Antibody Fv swaps against ribosomal protein uL18

A glutamate on a loop of large ribosomal subunit protein uL18 stands out at this site, meeting the starting antibody through a salt bridge, hydrogen bonds and packing. Beside it lie helices that mix charged and nonpolar side chains.

Target: MKYTRKDSIIKRHRRVRKKVFGTSERPRLSVFRSNMHIYAQVIDDTKQHTLVAASTLEAEVKSTIKSGANCDASIQIGKLIAQRSLEKGIEKVVFDRGGNLYHGRVKALAEAAREAGLDF

Starting Fv: VH: QVQLVESGPALVKPTQTLTLTCSFSGFSLPAKALIFSWIRQPPGKALEWLALIRGSDKKFYSSSLKTRLTISKDTSKSQVVLTMTNMDPVDTATYYCARVKYDWLEGAWYPDLWGRGTLVTVSS VL: QPVLTQPPSASGTPGQRVTISCSGSSSNIGRYGVSWYQQVPGTAPKLLIYGNNKRPSGVPDRFSGSKSATSASLAISGLQSEDEADYYCAAWDSSNRFATVFGGGTKLTVL

Backbone model:
């Protein structure tokens, strides 16, 4: 039995279907971390549009933290993205850990967002 | 401008079901972003939290009263409704509807705006 | 019993400073921001302080709040006769999600 081009296409579609997709009713909460900072976005993938964003680069966040690279900063971003989302009527999201393990800073952000009231 | 107005006042008999409606208006946020709570105060006594409803219609109830309480929100009518079953004279109180906000810095939800309240009397 | 503990009464003379304490636990005041409410008899509660020490628009700066560990305090400076009211502290509690826990209230008398 040969491995066909059709089998290769099916495998690619399976990988694409595993990708997190946000709708207008349940947008995607995406997390990006760098060595120095953490970023969160709420994205409507049907419109390719960022609805809400928060990061440790913002002046009002900097005044409340010592470092943009730790779990405390990630907690603050989780709270802030949740507040901004809720003010726009966005409560239900689908979480996109962005290839990161659900651990450390990513977990801290997600759990703070849930505690603040995002549903995912 | 911004208003929360509870229905009533009401006189109910023991064992009857209380239904209260809170009409809300004048908020700058969309109705689906608004979060409401019901809070009561027996005469001369402290405030007691009853229930909360979120924009997603997710609902939370006082653990001691949850079997008697139902909260709902109709954003098309700009209303929040509280139903409380099996009323008893100890449930006589002023009932308040409140808007609830989140403070991200201190990580807390808090009632920030209150209706004028409505007296509910449960006859003996 | 209220989850948060307040003195049942407080008093002062016009122009003085009065403080009202609020004692909680690590599951509420120790973890989350405290809010304070003024209730003039016969009226609804009004927000005075949120997030421990923040005043909403329209609240005079003679009202201030603070928190240390599991306790909070409301201070009223330059006391005026219209400050005679009941005062409640409130906090969110981690043991019951989205529940607000209240203090028993403090009746403030202006002498």
């Amino acid at each position: 039995m040969k491995y066909t081009r059709k089998d290769s296409i099916i495998k690619r579609h399976r990988r694409v279907r595993k990708k997190v997709f946000g709708t207008s009713e349940r947008p995607r909460l995406s997390v990006f971390r760098s060595n120095m900072h953490i970023y969160a976005q709420v994205i409507d993938d049907t419109k390719q549009h960022t609805l809400v964003a928060a990061s440790t680069l913002e002046a009002e966040v900097k005044s409340t933290i010592k470092s943009g690279a730790n779990c405390d900063a990630s907690i603050q971003i989780g709270k802030l993205i949740a507040q901004r989302s809720l003010e726009k009527g966005i409560e239900k999201v689908v979480f996109d850990r962005g290839g990161n393990l659900y651990h450390g800073r990513v977990k801290a952000l997600a759990e703070a967002a849930r505690e603040a009231g995002l549903d995912f | 401008q911004v208003q929360l107005v509870e229905s009533g006042p009401a006189l109910v008999k023991p064992t009857q079901t209380l239904t209260l409606t809170c009409s809300f208006s004048g908020f700058s946020l969309p109705a689906k972003a608004l979060i409401f709570s019901w809070i009561r105060q027996p005469p001369g006594k402290a405030l007691e939290w009853l229930a909360l409803i979120r924009g997603s219609d997710k609902k939370f109830y006082s653990s001691s009263l949850k079997t008697r309480l139902t909260i709902s929100k109709d954003t098309s009518k700009s209303q929040v409704v509280l139903t409380m079953t099996n009323m008893d004279p100890v449930d006589t109180a002023t009932y308040y509807c409140a808007r609830v906000k989140y403070d991200w810095l201190e990580g807390a939800w808090y009632p920030d705006l209150w209706g004028r309240g409505t007296l509910v009397t449960v006859s003996s | 019993q209220p989850v948060l503990t307040q003195p049942p009464s407080a008093s002062g003379t016009p122009g003085q400073r009065v403080t009202i304490s609020c004692s909680g636990s690590s599951s509420n005041i120790g973890r989350y921001g405290v809010s304070w409410y003024q209730q003039v008899p016969g009226t609804a509660p009004k927000l005075l302080i949120y997030g421990n020490n923040k005043r909403p628009s329209g609240v005079p700066d003679r009202f201030s709040g603070s928190k240390s560990a599991t306790s909070a305090s409301l201070a009223i400076s330059g006391l005026q006769s219209e400050d005679e009211a009941d005062y409640y502290c409130a906090a969110w509690d981690s043991s019951n999600r989205f529940a607000t826990v209240f203090g028993g209230g403090t009746k403030l008398t202006v002498l």

All structures here are modeled, and every binding outcome is a prediction from those models rather than a measurement. Antibody residues are marked HC (heavy chain) or LC (light chain), and unmarked residues are the target's. Numbering is sequential along each chain. The template is the best design so far.

The first mutant is HC R54S/L105I with LC F98L. HC Arg54 forms a salt bridge with that loop glutamate, Glu91, and hydrogen-bonds to the Gly117 backbone. HC Leu105 rests on Thr64, and LC Phe98 grazes Glu115 and Gly117. This mutant's predicted grip is far looser than before. No reliable pose emerges, plausibly because serine lacks arginine's charge and reach.

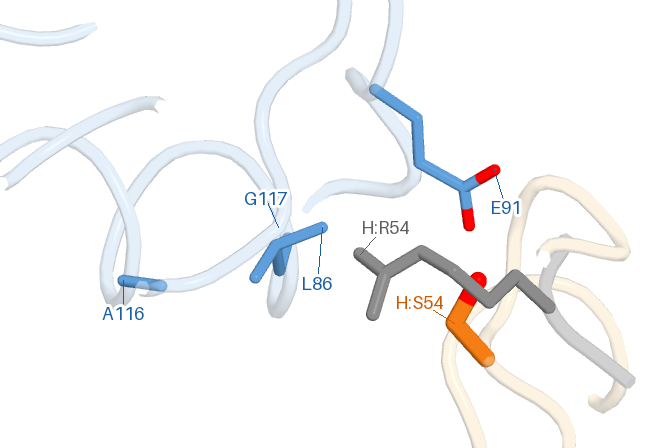
HC R54S near Leu86, Glu91, Ala116 and Gly117, with the old side chain gray, the new one orange and target residues blue. Only one of the repeated predictions is pictured each time, with dashes for its possible hydrogen bonds; the text goes by what most predictions agree on, which may be fewer bonds.

HC R54G/G55E with LC W92I changes the same arginine, a glycine whose backbone bonds to Glu91, and a tryptophan lying against Glu115. The takeaway is that predicted binding deteriorates sharply. The model finds no convincing placement. Removing a positive charge and adding a negative one probably suits Glu91 poorly.

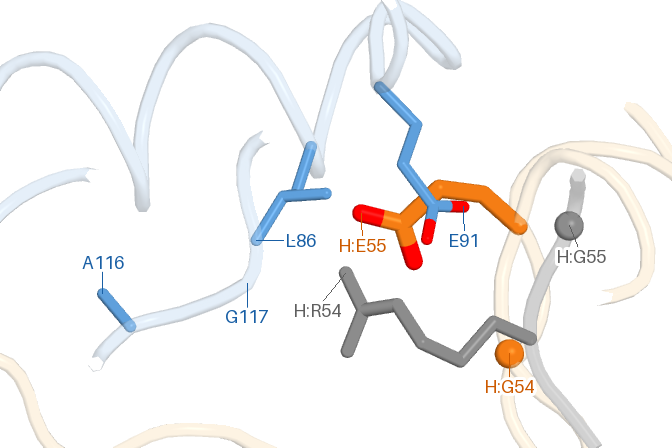
HC R54G/G55E, overlaid on the template's pose, near Leu86, Glu91, Ala116 and Gly117.

Next comes HC P30D with LC R31K/Y32T. The proline skims Glu87, while the arginine salt-bridges Glu115 and the tyrosine hydrogen-bonds to it. Together these swaps greatly impair modeled binding. HC Asp30 settles against Gly89, but neither new LC residue holds the target. Releasing Glu115 is the likely cost, even though lysine keeps the charge.

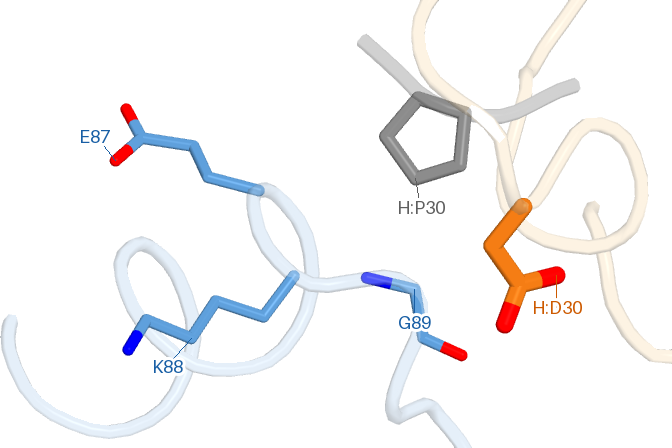
HC P30D beside Glu87, Lys88 and Gly89.

In HC A31E/D103E/W109F, only the tryptophan starts with steady contacts, covering Leu86 and Ala116 and bonding to the Ala116 backbone. The computed outcome is a more stable complex, and this mutant becomes the template. HC Phe109 stays on Ala116, HC Glu103 brushes Gln83, and HC Glu31 remains free. The backbones of HC Trp104 and Leu105 gain hydrogen bonds along the helix bearing Lys79 and Gln83. A better-seated CDR-H3 loop may outweigh the bonds lost, including HC Lys58's salt bridge to Asp119.

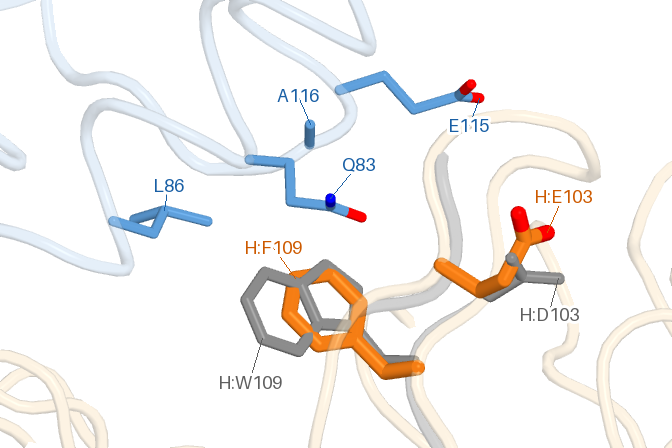
HC W109F/D103E with Gln83, Leu86, Glu115 and Ala116.

HC D57G/E106G with LC F98W replaces an aspartate with no steady contact, a glutamate just reaching Lys79, and the phenylalanine near Gly117. The modeled grip is tighter, and the swaps carry forward. LC Trp98 lies against Gly117 and HC Tyr102 gains Leu86, though the backbone bonds to Lys79 and LC Trp92's packing disappear. The larger ring may help, as may shedding negative charge near an acidic surface.

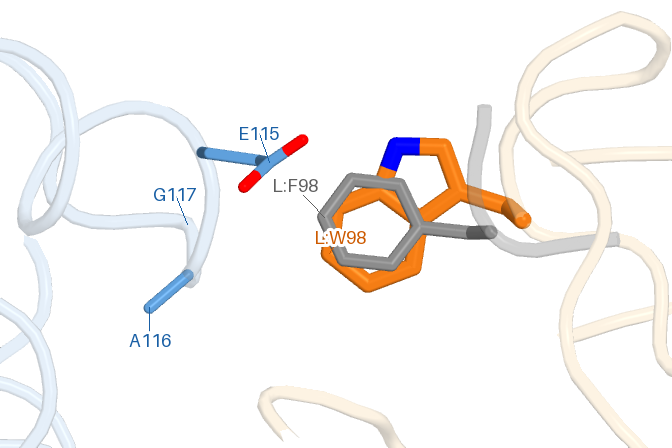
LC F98W beside Glu115, Ala116 and Gly117.

HC L105F/G107L with LC Y32L alters the leucine on Thr64, a glycine close to Lys79, and the tyrosine bonded to Glu115. Here predicted binding falls steeply, with no dependable pose. Leucine cannot supply tyrosine's hydrogen bond, and the added bulk may crowd CDR-H3.

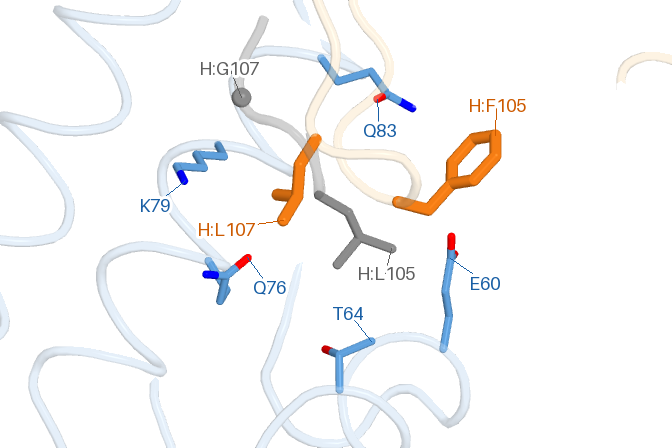
HC L105F/G107L, overlaid on the template's pose, near Glu60, Thr64, Gln76, Lys79 and Gln83.

HC G107E/F109M with LC R97W revisits that glycine, along with the phenylalanine now on Leu86 and Ala116 and an arginine at the fringe of Arg114 and Glu115. Introduced together, they are expected to impair binding severely. No pose is trustworthy enough to explain why, though flexible methionine may be a poor substitute for a flat ring.

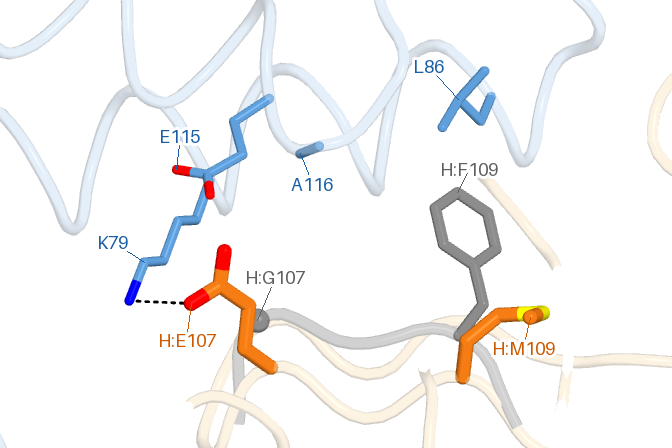
HC G107E/F109M near Lys79, Leu86, Glu115 and Ala116.

HC L29F/Y102W/F109Q changes a leucine grazing Glu87, the tyrosine spanning Lys79, Gln83, Leu86 and Ala116, and the neighboring phenylalanine. The computed complex is strongly destabilized, and its geometry is uncertain. A bulkier ring and a polar amide may both fit badly over the nonpolar Leu86 and Ala116.

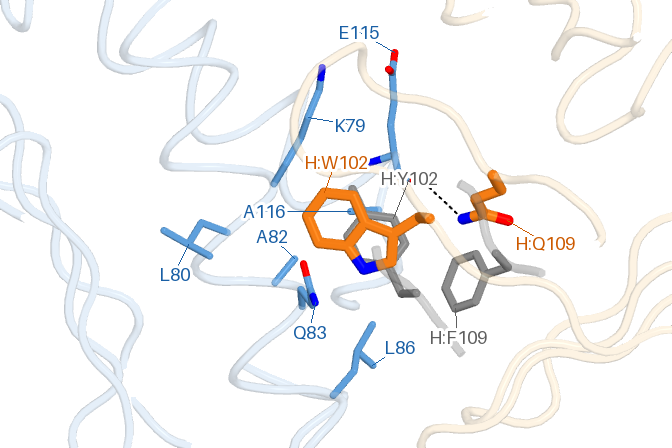
HC Y102W/F109Q among Lys79, Leu80, Ala82, Gln83, Leu86, Glu115 and Ala116.

HC E103H/L105I with LC R97N swaps residues lightly touching Gln83, resting on Thr64, and skirting Arg114 and Glu115, respectively. The predicted grip tightens, making this the template. The new side chains touch little or nothing, but HC Gly55 regains its backbone bond to Glu91. HC Trp104 picks up Thr64 while giving up a Glu60 hydrogen bond and packing on Gln83. The benefit may therefore be indirect. Isoleucine is evidently tolerated here, which points to the other swaps in the first mutant.

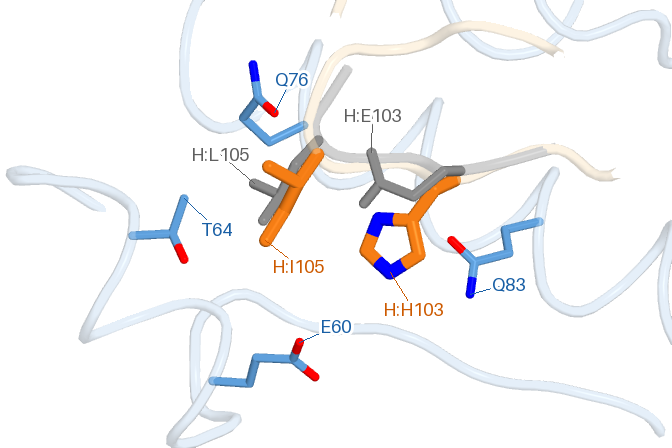
HC L105I/E103H with Glu60, Thr64, Gln76 and Gln83.

HC P30S/H103Y with LC N97R changes a proline skimming Glu87 through Gly89, the histidine near Gln83, and an asparagine with no steady contact. Predicted binding holds about steady, so the template stays. The serine loses touch, the tyrosine and arginine make only glancing contacts, and HC Trp104 recovers its packing on Gln83. These peripheral positions seem permissive.

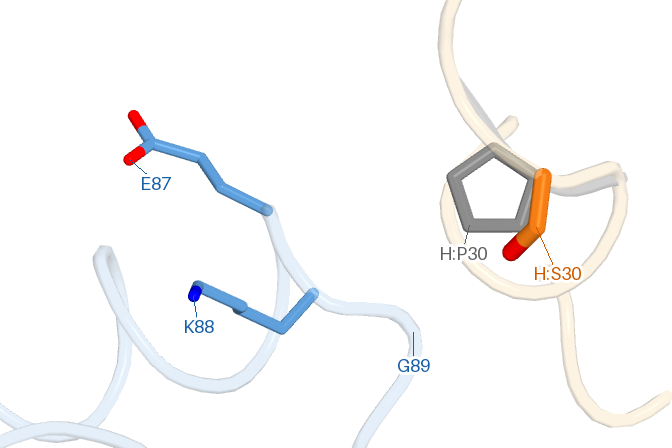
HC P30S beside Glu87, Lys88 and Gly89.

HC R54F/S56N/F109E replaces the arginine and serine that clasp Glu91, plus the ring on Leu86 and Ala116. The combination badly impairs modeled binding and yields no credible pose. Phenylalanine cannot form the salt bridge, and glutamate would bring charge onto a nonpolar patch.

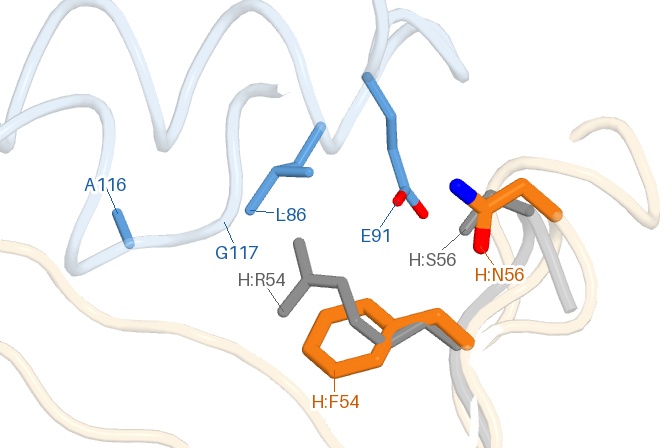
HC R54F/S56N, overlaid on the template's pose, near Leu86, Glu91, Ala116 and Gly117.

HC P30I/Y102H with LC Y32I changes the peripheral proline, the tyrosine reaching from Lys79 to Ala116, and the tyrosine on Glu115. The predicted outcome is a much less stable complex. The pose is unresolved, but histidine offers less nonpolar surface and isoleucine has no hydroxyl for Glu115.

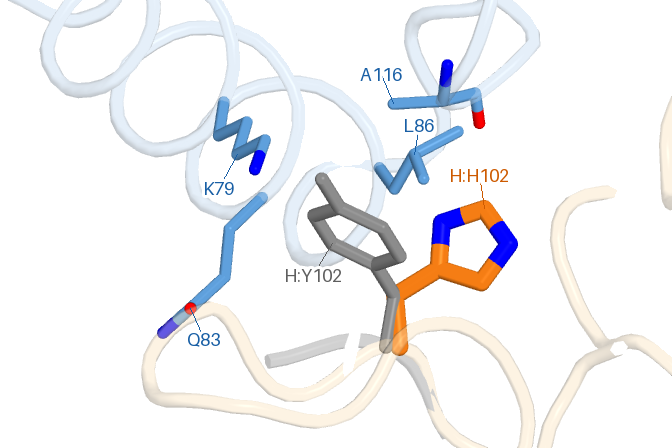
HC Y102H, overlaid on the template's pose, near Lys79, Gln83, Leu86 and Ala116.

HC R54G/Y102V/F109Y alters the arginine paired with Glu91 and both rings over Leu86 and Ala116. The computed grip is far looser, with no settled pose. Losing the salt bridge and shrinking a ring to valine could each be enough, so HC Tyr109 cannot be judged separately.

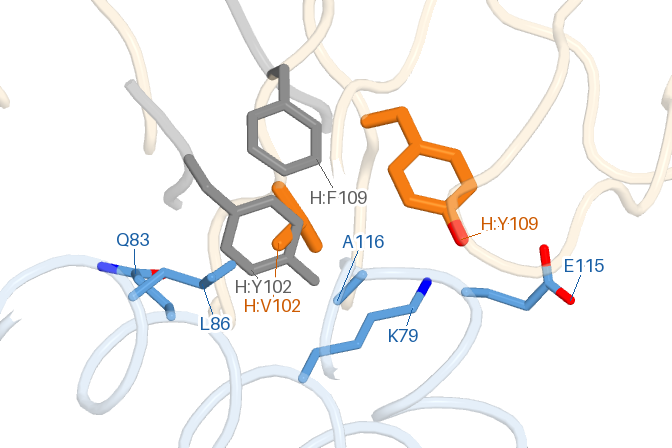
HC Y102V/F109Y near Lys79, Gln83, Leu86, Glu115 and Ala116.

HC S56P/G107A with LC K54H involves the serine bonded to Glu91 through side chain and backbone, the glycine near Lys79, and a lysine with no steady contact. Predicted binding deteriorates. HC Pro56 only grazes Glu91, and HC Ala107 meets Lys79 while HC Tyr102 loses it. Proline has neither a hydroxyl nor a backbone NH to donate, which probably explains much of the decline.

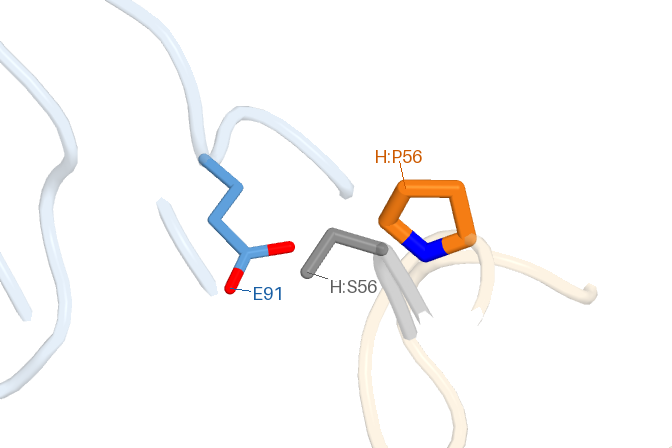
HC S56P beside Glu91.

The best design carries HC A31E/D57G/E103H/L105I/E106G/W109F and LC R97N/F98W. It is predicted to bind far better than the start, with a confidently modeled interface.

Final Fv: VH: QVQLVESGPALVKPTQTLTLTCSFSGFSLPEKALIFSWIRQPPGKALEWLALIRGSGKKFYSSSLKTRLTISKDTSKSQVVLTMTNMDPVDTATYYCARVKYHWIGGAFYPDLWGRGTLVTVSS VL: QPVLTQPPSASGTPGQRVTISCSGSSSNIGRYGVSWYQQVPGTAPKLLIYGNNKRPSGVPDRFSGSKSATSASLAISGLQSEDEADYYCAAWDSSNNWATVFGGGTKLTVL

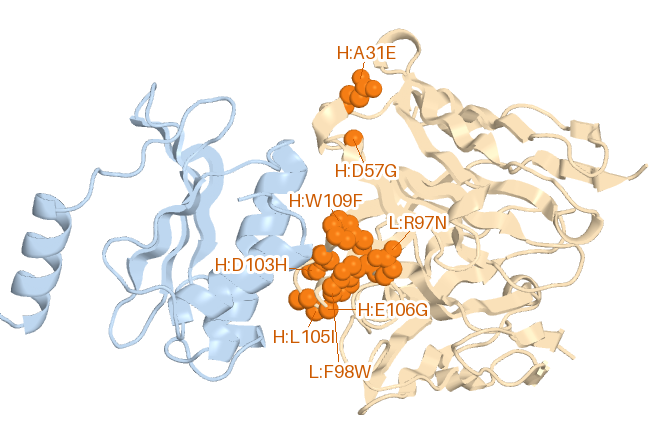
The whole final complex, with the target pale blue, the binder pale orange and side chains that differ from the start as orange spheres.

Because the swaps come in groups, lessons about single positions are inferences. The predictions favor a positive charge and hydrogen-bond donors at Glu91, supplied by HC Arg54, Ser56 and the Gly55 backbone. They favor similar chemistry at Glu115, from LC Arg31 and Tyr32. Leu86 and Ala116 appear to want aromatic rings, HC Tyr102 and Phe109. HC Trp104, never swapped, spreads a broad ring across Glu60, Val61, Thr64, Gln76, Lys79 and Leu80.

The predicted gains come from changes around these anchors, including removal of acidic side chains and the modest swap HC W109F. The models argue against stripping either glutamate of its partners, replacing HC Tyr102, putting a nonaromatic residue at HC 109, or enlarging HC Gly107.